Client: What chemical problem does the Peptidase S74 domain of the K3 capsule-specific Depolymerase 1 from Klebsiella phage KP32 pose for a 94-residue minibinder?

The target sequence is: SDSRKKSFIKPIDEALLDAWETIPFSQWKLNDSVAEKGSEARWHVGYIAQKVEESLQAFGLNAGDYGLITIGDDGFMLRMEECLVVEAAMIRRKLGLTYK

The starting binder is: FNLEGYENLTPEQVREYEAYLNRIARRNGLPPVDLDDFDLFAEGAQQIAQRYYRRIDNAKSEKERQRLIQEFDQKLDAMLRIAAGFEAYQRAQQ

Backbone model:
């Protein structure tokens, strides 16, 4: 990406990675699927946006300072492209690979 | 394929860019990319990561463990290229 369009460039914050490690993976069934299919509704796996915000807050980080959460007309949404970057850095750090 | 400075992509350009990202995904054993629903890719990528954690944790030798870590790192690299590509697409659509 073009650095000429960016300011305050620095390595990813260790505190963000520390917080990211504490976000629980969740399973859920979609309410519409349960209403339609009952026990046949499928499990989904991922992050719940409110849990991401809670984990960041526990480490003194304001999720609103990051582009990974966007508040839209339909409520809170995760920007998964940014979340994947944080997750990859966290994974690399955990596995002893270069992450910064 | 570089979208820097592009605006208001045509439907043909969108299809071509999606095909490009999907070639990266296929070559690296990653989920398909849908530019209208990127969460599909992200959810599948997270599931792949969870399977790698289990495989690495269950590896029967240090040699096999390191092989799995390197394989996973290659997929992480491809995942990041795809995420960056989606971000560029979003900017081009402004």
């Amino acid at each position: 990406s073009d650095s000429r369009k960016k300011s305050f460039i620095k390595p990813i914050d260790e505190a963000l990675l520390d917080a990211w490690e504490t976000i629980p993976f969740s399973q859920w069934k979609l309410n519409d699927s349960v209403a339609e299919k009952g026990s046949e509704a499928r499990w989904h796996v991922g992050y719940i946006a409110q849990k991401v915000e809670e984990s960041l807050q526990a480490f003194g980080l304001n999720a609103g300072d990051y582009g990974l959460i966007t508040i839209g007309d339909d409520g809170f949404m995760l920007r998964m492209e940014e979340c994947l970057v944080v997750e990859a850095a966290m994974i690399r750090r955990k596995l002893g690979l270069t992450y910064k | 394929f570089n979208l820097e400075g592009y605006e208001n992509l045509t439907p043909e350009q969108v299809r071509e860019y999606e095909a490009y990202l999907n070639r990266i995904a296929r070559r690296n054993g990653l989920p398909p990319v849908d530019l209208d629903d990127f969460d599909l890719f992200a959810e599948g990528a997270q599931q792949i990561a969870q399977r790698y954690y289990r495989r690495i944790d269950n590896a029967k030798s240090e040699k096999e463990r390191q092989r799995l870590i390197q394989e996973f790192d290659q997929k992480l690299d491809a995942m990041l290229r795809i995420a960056a590509g989606f971000e560029a697409y979003q900017r081009a659509q402004q």

Consultant: It must cover a hydrophobic helical face, including target Leu84, Ala88, Ile91 and Leu95, while accommodating the charges of neighboring Glu81, Glu82 and Arg92. The binder's second and third helices lie against this surface. Every structure and outcome here is predicted, not measured.

Client: The first trial pairs Q47L in helix 2 with A83H in helix 3. Gln47 grazes target Val45, and Ala83 rests on target Glu81. Does the pair help or hurt?

Consultant: It is predicted to hurt badly, leaving no reliable pose. Histidine may crowd a tight spot, though either change could be responsible. The start remains the incumbent.

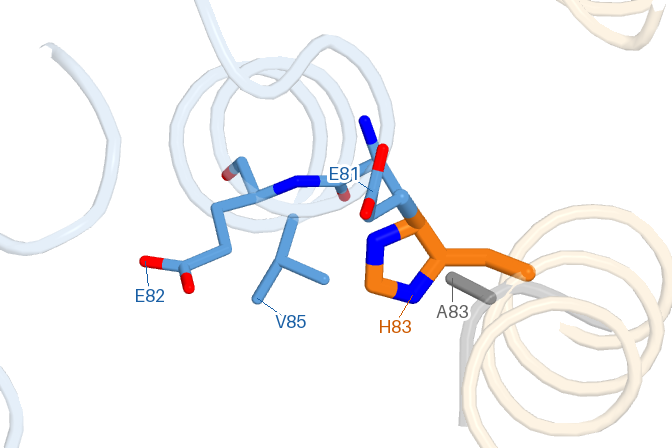
A83H near target Glu81, Glu82 and Val85, with the old side chain gray, the new one orange and target residues blue. Only one of the repeated predictions is pictured each time, with dashes for its possible hydrogen bonds; only those that persist from model to model count as bonds in the text.

Client: Binder Gln50 lies against target Phe25, while binder Gln90 brushes target Arg79 and Glu81. With Q50L and Q90E, should we expect improvement?

Consultant: No, expect a steep decline. No convincing complex forms in the model. Repulsion between the new glutamate and target Glu81 is one possible cause.

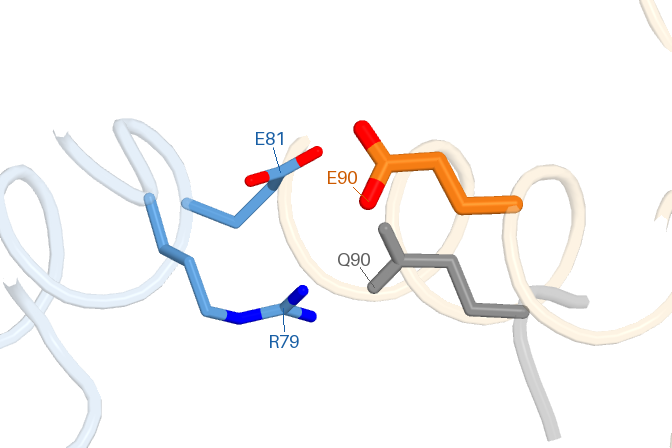
Q90E beside target Arg79 and Glu81.

Client: Binder Gln46 touches target Tyr47 and hydrogen-bonds to target Glu87; binder Phe86 covers target Glu81. Should Q46A with F86L leave binding intact, or change it?

Consultant: Expect it to change, much for the worse. The binder's placement becomes uncertain. Both side chains shrink, which plausibly removes useful contact surface.

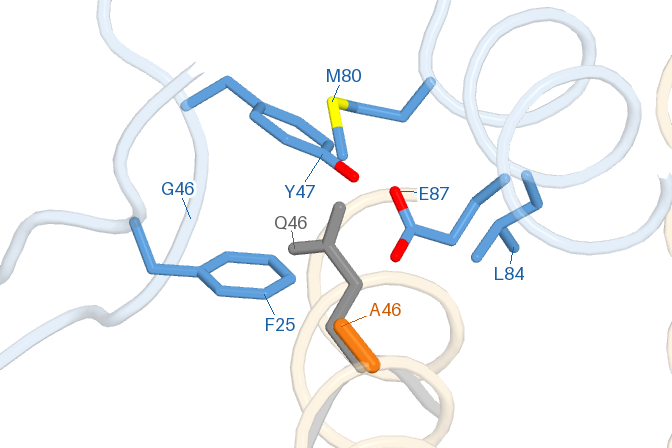
Q46A among target Phe25, Tyr47, Leu84 and Glu87.

Client: Binder Phe38 contacts target Met80, Glu81 and Leu84, and binder Phe72 meets target Ile91 and Leu95. Is the effect of F38E with F72L positive, negative or null?

Consultant: Null, as modelled, so the incumbent stays. Glu38 hydrogen-bonds to the backbone of target Met80 and Glu81, despite the latter's like charge, while Leu72 only skims the old partners. The new bonds may offset lost packing.

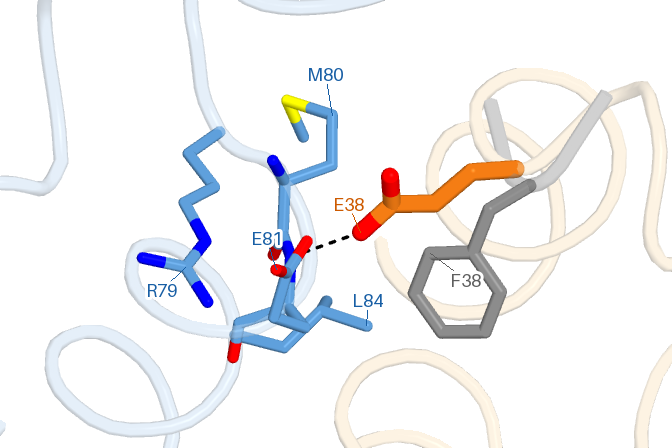
F38E with target Met80, Glu81 and Leu84.

Client: Binder Asp39 hardly reaches target Met80, and binder Met79 leans on target Leu84. What do D39E and M79L do to binding?

Consultant: They greatly weaken predicted binding, and no dependable pose emerges. Both look conservative, but branched leucine may fit poorly where flexible methionine sat.

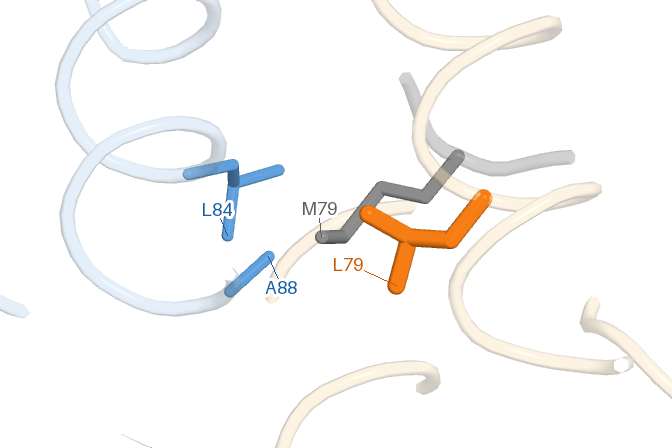
M79L near target Leu84 and Ala88.

Client: M79I and A83K replace the methionine on target Leu84 and the alanine on target Glu81. Beneficial, detrimental or neutral?

Consultant: Strongly detrimental in the prediction, with no trustworthy placement. Branching at binder position 79 may again be unwelcome, or lysine may be too long for position 83 despite its complementary charge.

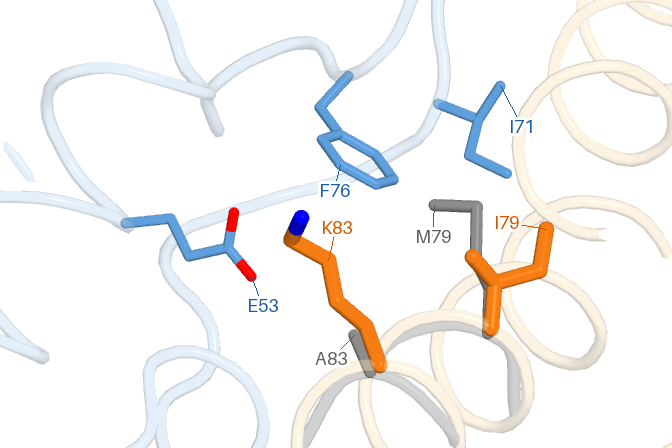
A83K and M79I, with the old binder overlaid on the new pose near target Glu53, Ile71 and Phe76.

Client: In helix 3, Leu76 contacts target Ala88, Ile91 and Arg92, and Leu80 contacts target Val85 and Ala88. Do L76Q and L80Q help or hurt?

Consultant: They hurt predicted binding severely, leaving the pose unresolved. Burying polar amides against a mostly nonpolar surface probably costs them their water without supplying replacement hydrogen bonds.

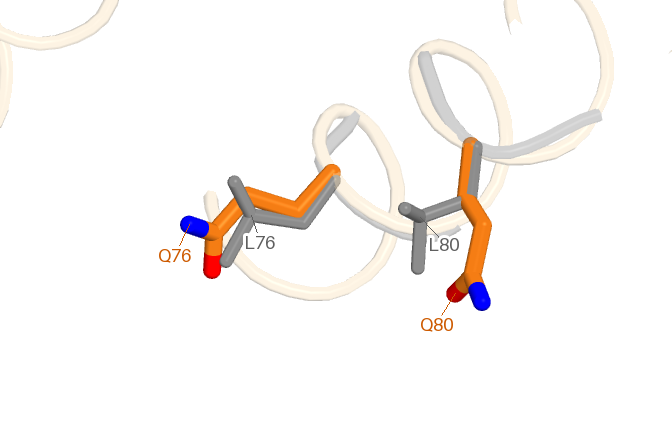
L76Q and L80Q, with the old binder overlaid on the new pose.

Client: Tyr53 in helix 2 sits on target Ile91. If we introduce Y53L alone, should the binder improve?

Consultant: Yes, a large improvement is expected, and this becomes the incumbent. Leu53 reaches both Ile91 and Leu95 of the target. A smaller aliphatic side chain probably nests there better than a rigid ring bearing a hydroxyl.

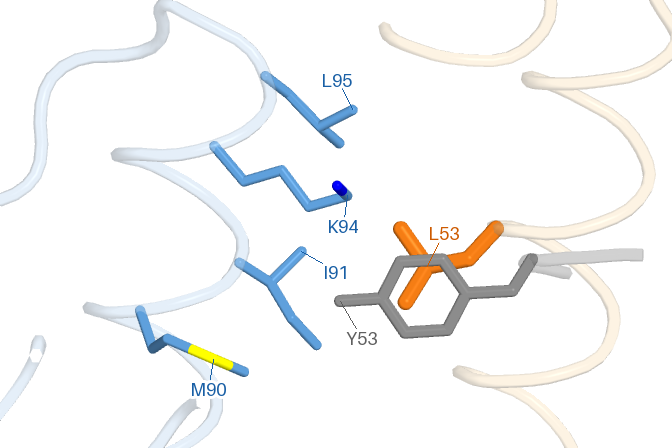
Y53L beside target Met90, Ile91, Lys94 and Leu95.

Client: Binder Phe72 covers target Ile91 and Leu95, and binder Leu76 now meets target Ala88 and Arg92. Should F72M with L76V leave binding intact?

Consultant: Expect it to change, slightly for the worse. Val76 keeps both partners, but Met72 holds only target Leu95, and binder Gln46 loses its bond to target Glu87. The slimmer pair may cover the helix less fully.

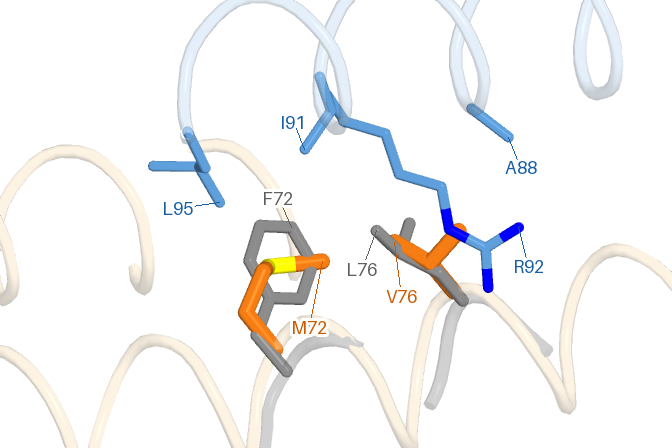
L76V and F72M against target Ala88, Ile91, Arg92 and Leu95.

Client: L53W replaces the leucine on target Ile91 and Leu95, and F86N the ring on target Glu81. Is the effect on affinity positive, negative or null?

Consultant: Negative, by a wide computed margin. Yet Trp53 keeps both partners and adds target Lys94, while Asn86 hydrogen-bonds to target Glu81. Elsewhere, binder Gln46 and Gln50 lose their respective bond to target Glu87 and contact with target Phe25. Tryptophan's bulk may displace helix 2, though losing Phe86 could also matter.

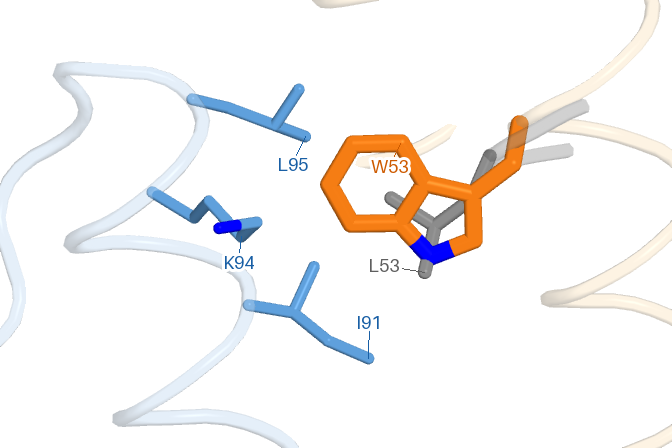
L53W with target Ile91, Lys94 and Leu95.

Client: In helix 3, Lys75 has no lasting target contact, and Gln90 just reaches target Arg79 and Glu81. What do K75V and Q90W do to binding?

Consultant: They weaken it in the model. Neither new residue settles on the target. The binder's N-terminus gains contacts while its Phe41 and Ala42 leave target Leu84, a shift the local contacts do not explain.

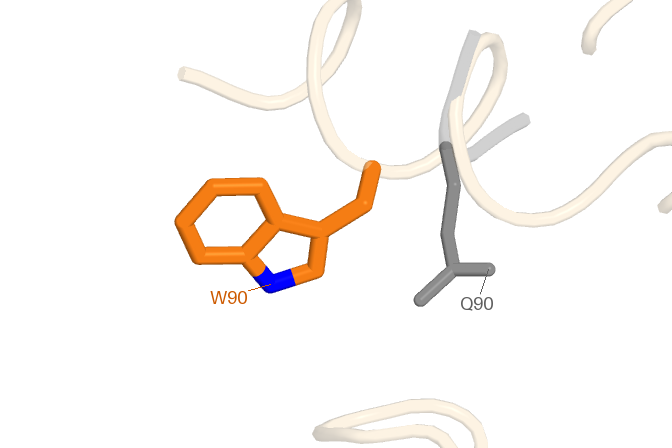
Q90W, with the old binder overlaid on the new pose.

Client: Binder Asp73 forms a salt bridge with target Arg92 and touches target Leu97. Which label fits D73Q plus Q90W, at that same lightly engaged glutamine: beneficial, detrimental or neutral?

Consultant: Mildly detrimental, by prediction. Gln73 retains target Leu97 but loses the salt bridge, while Trp90 now lies on target Arg79. The missing charge pair may account for the small cost.

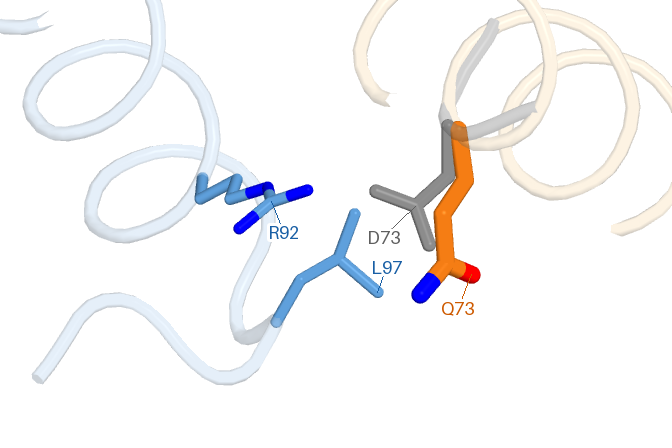
D73Q beside target Arg92 and Leu97.

Client: Ala45 in helix 2 makes no consistent target contact, and the binder's own Glu87 in helix 3 sits near target Glu82. Do A45F and E87K help or hurt?

Consultant: They are predicted to help, and both join Y53L in the incumbent. Lys87 forms a salt bridge with target Glu82 and lies against target Glu81, which also gains a hydrogen bond from binder Gln90. Phe45 only grazes target Leu84. Turning repulsion into attraction seems the likelier reason, but neither change appears alone.

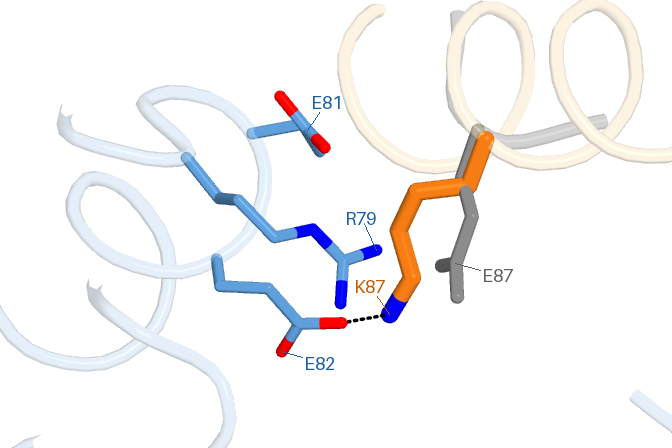
E87K near target Arg79, Glu81 and Glu82.

Client: Binder Ala83 and Phe86 both rest on target Glu81. With A83V and F86Y, should we expect improvement?

Consultant: No, expect no meaningful difference, so neither is kept. Both retain that contact, and Val83 adds target Leu84. Losses elsewhere, including binder Glu43's hydrogen bond to the backbone of target Val45, may cancel the gain.

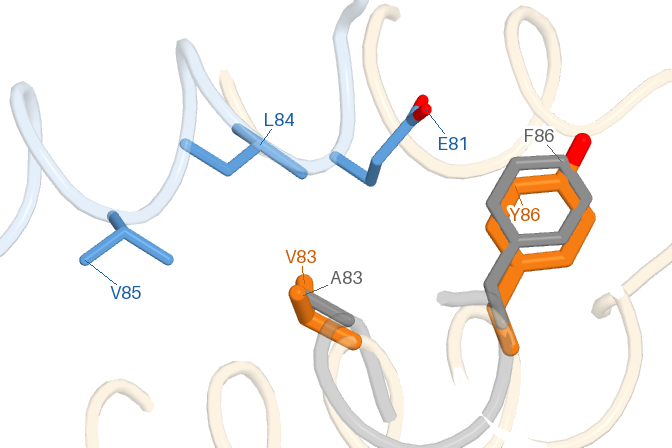
A83V and F86Y with target Glu81, Leu84 and Val85.

Client: Binder Gln46 now only brushes its surroundings, including target Phe25, Tyr47, Leu84 and Glu87, and binder Ala83 still meets target Glu81. Should Q46L with A83V leave binding intact, or change it?

Consultant: Expect it to change, slightly for the better, and both enter the incumbent. Leu46 settles against all four of those neighbors, and Val83 again adds target Leu84. Leucine plausibly fills a largely hydrophobic recess that alanine would leave open, though the gain belongs to the pair.

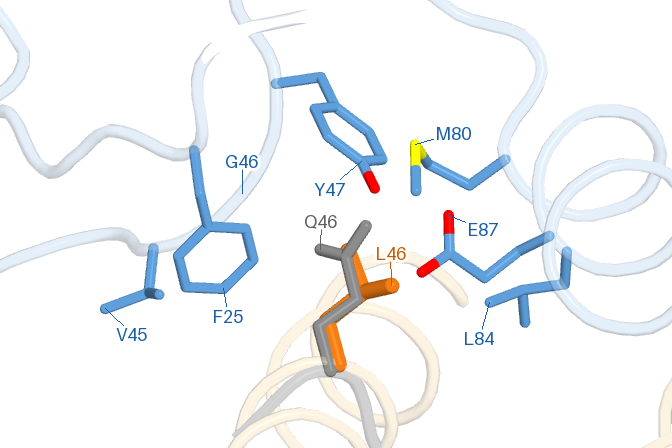
Q46L among target Phe25, Tyr47, Leu84 and Glu87.

Client: Which design comes out best overall?

Consultant: The one carrying A45F, Q46L, Y53L, A83V and E87K. It is predicted to bind far better than the start, with a confidently modelled interface.

Its sequence is: FNLEGYENLTPEQVREYEAYLNRIARRNGLPPVDLDDFDLFAEGFLQIAQRYLRRIDNAKSEKERQRLIQEFDQKLDAMLRIVAGFKAYQRAQQ

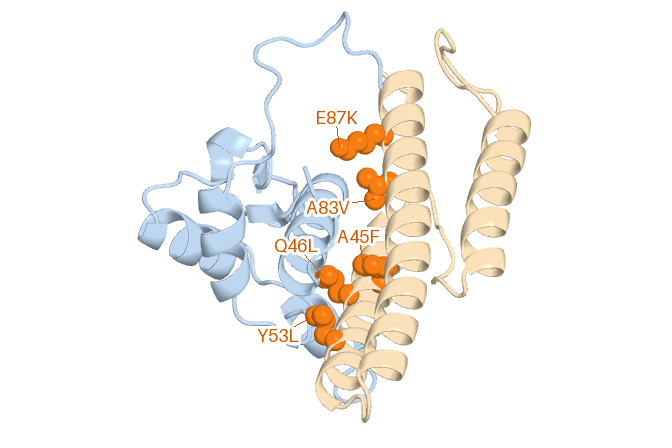
The whole final complex, with the target pale blue, the binder pale orange and side chains that differ from the start as orange spheres.

Client: So what does this target want from a binder?

Consultant: The predictions favor well-fitted hydrophobic side chains along the target helix from Leu84 to Leu95, supplied by binder Phe41, Ala42, Phe72, Leu76, Met79 and Leu80. Leucine over tyrosine at binder position 53 is the clearest preference. Leucine also suits position 46, alanine or valine suits 83, and phenylalanine or tyrosine suits 86.

Around that core, they favor complementary charges: binder Asp73 and Asp77 facing target Arg92, and binder Lys87 facing target Glu82.

On the binder, they discourage large rings at 53, polar replacements at 76 and 80, branching at 79, alanine at 46, histidine or lysine at 83, and glutamate or tryptophan at 90. Most of those cautions come from paired changes, so the blame on any one residue remains an inference.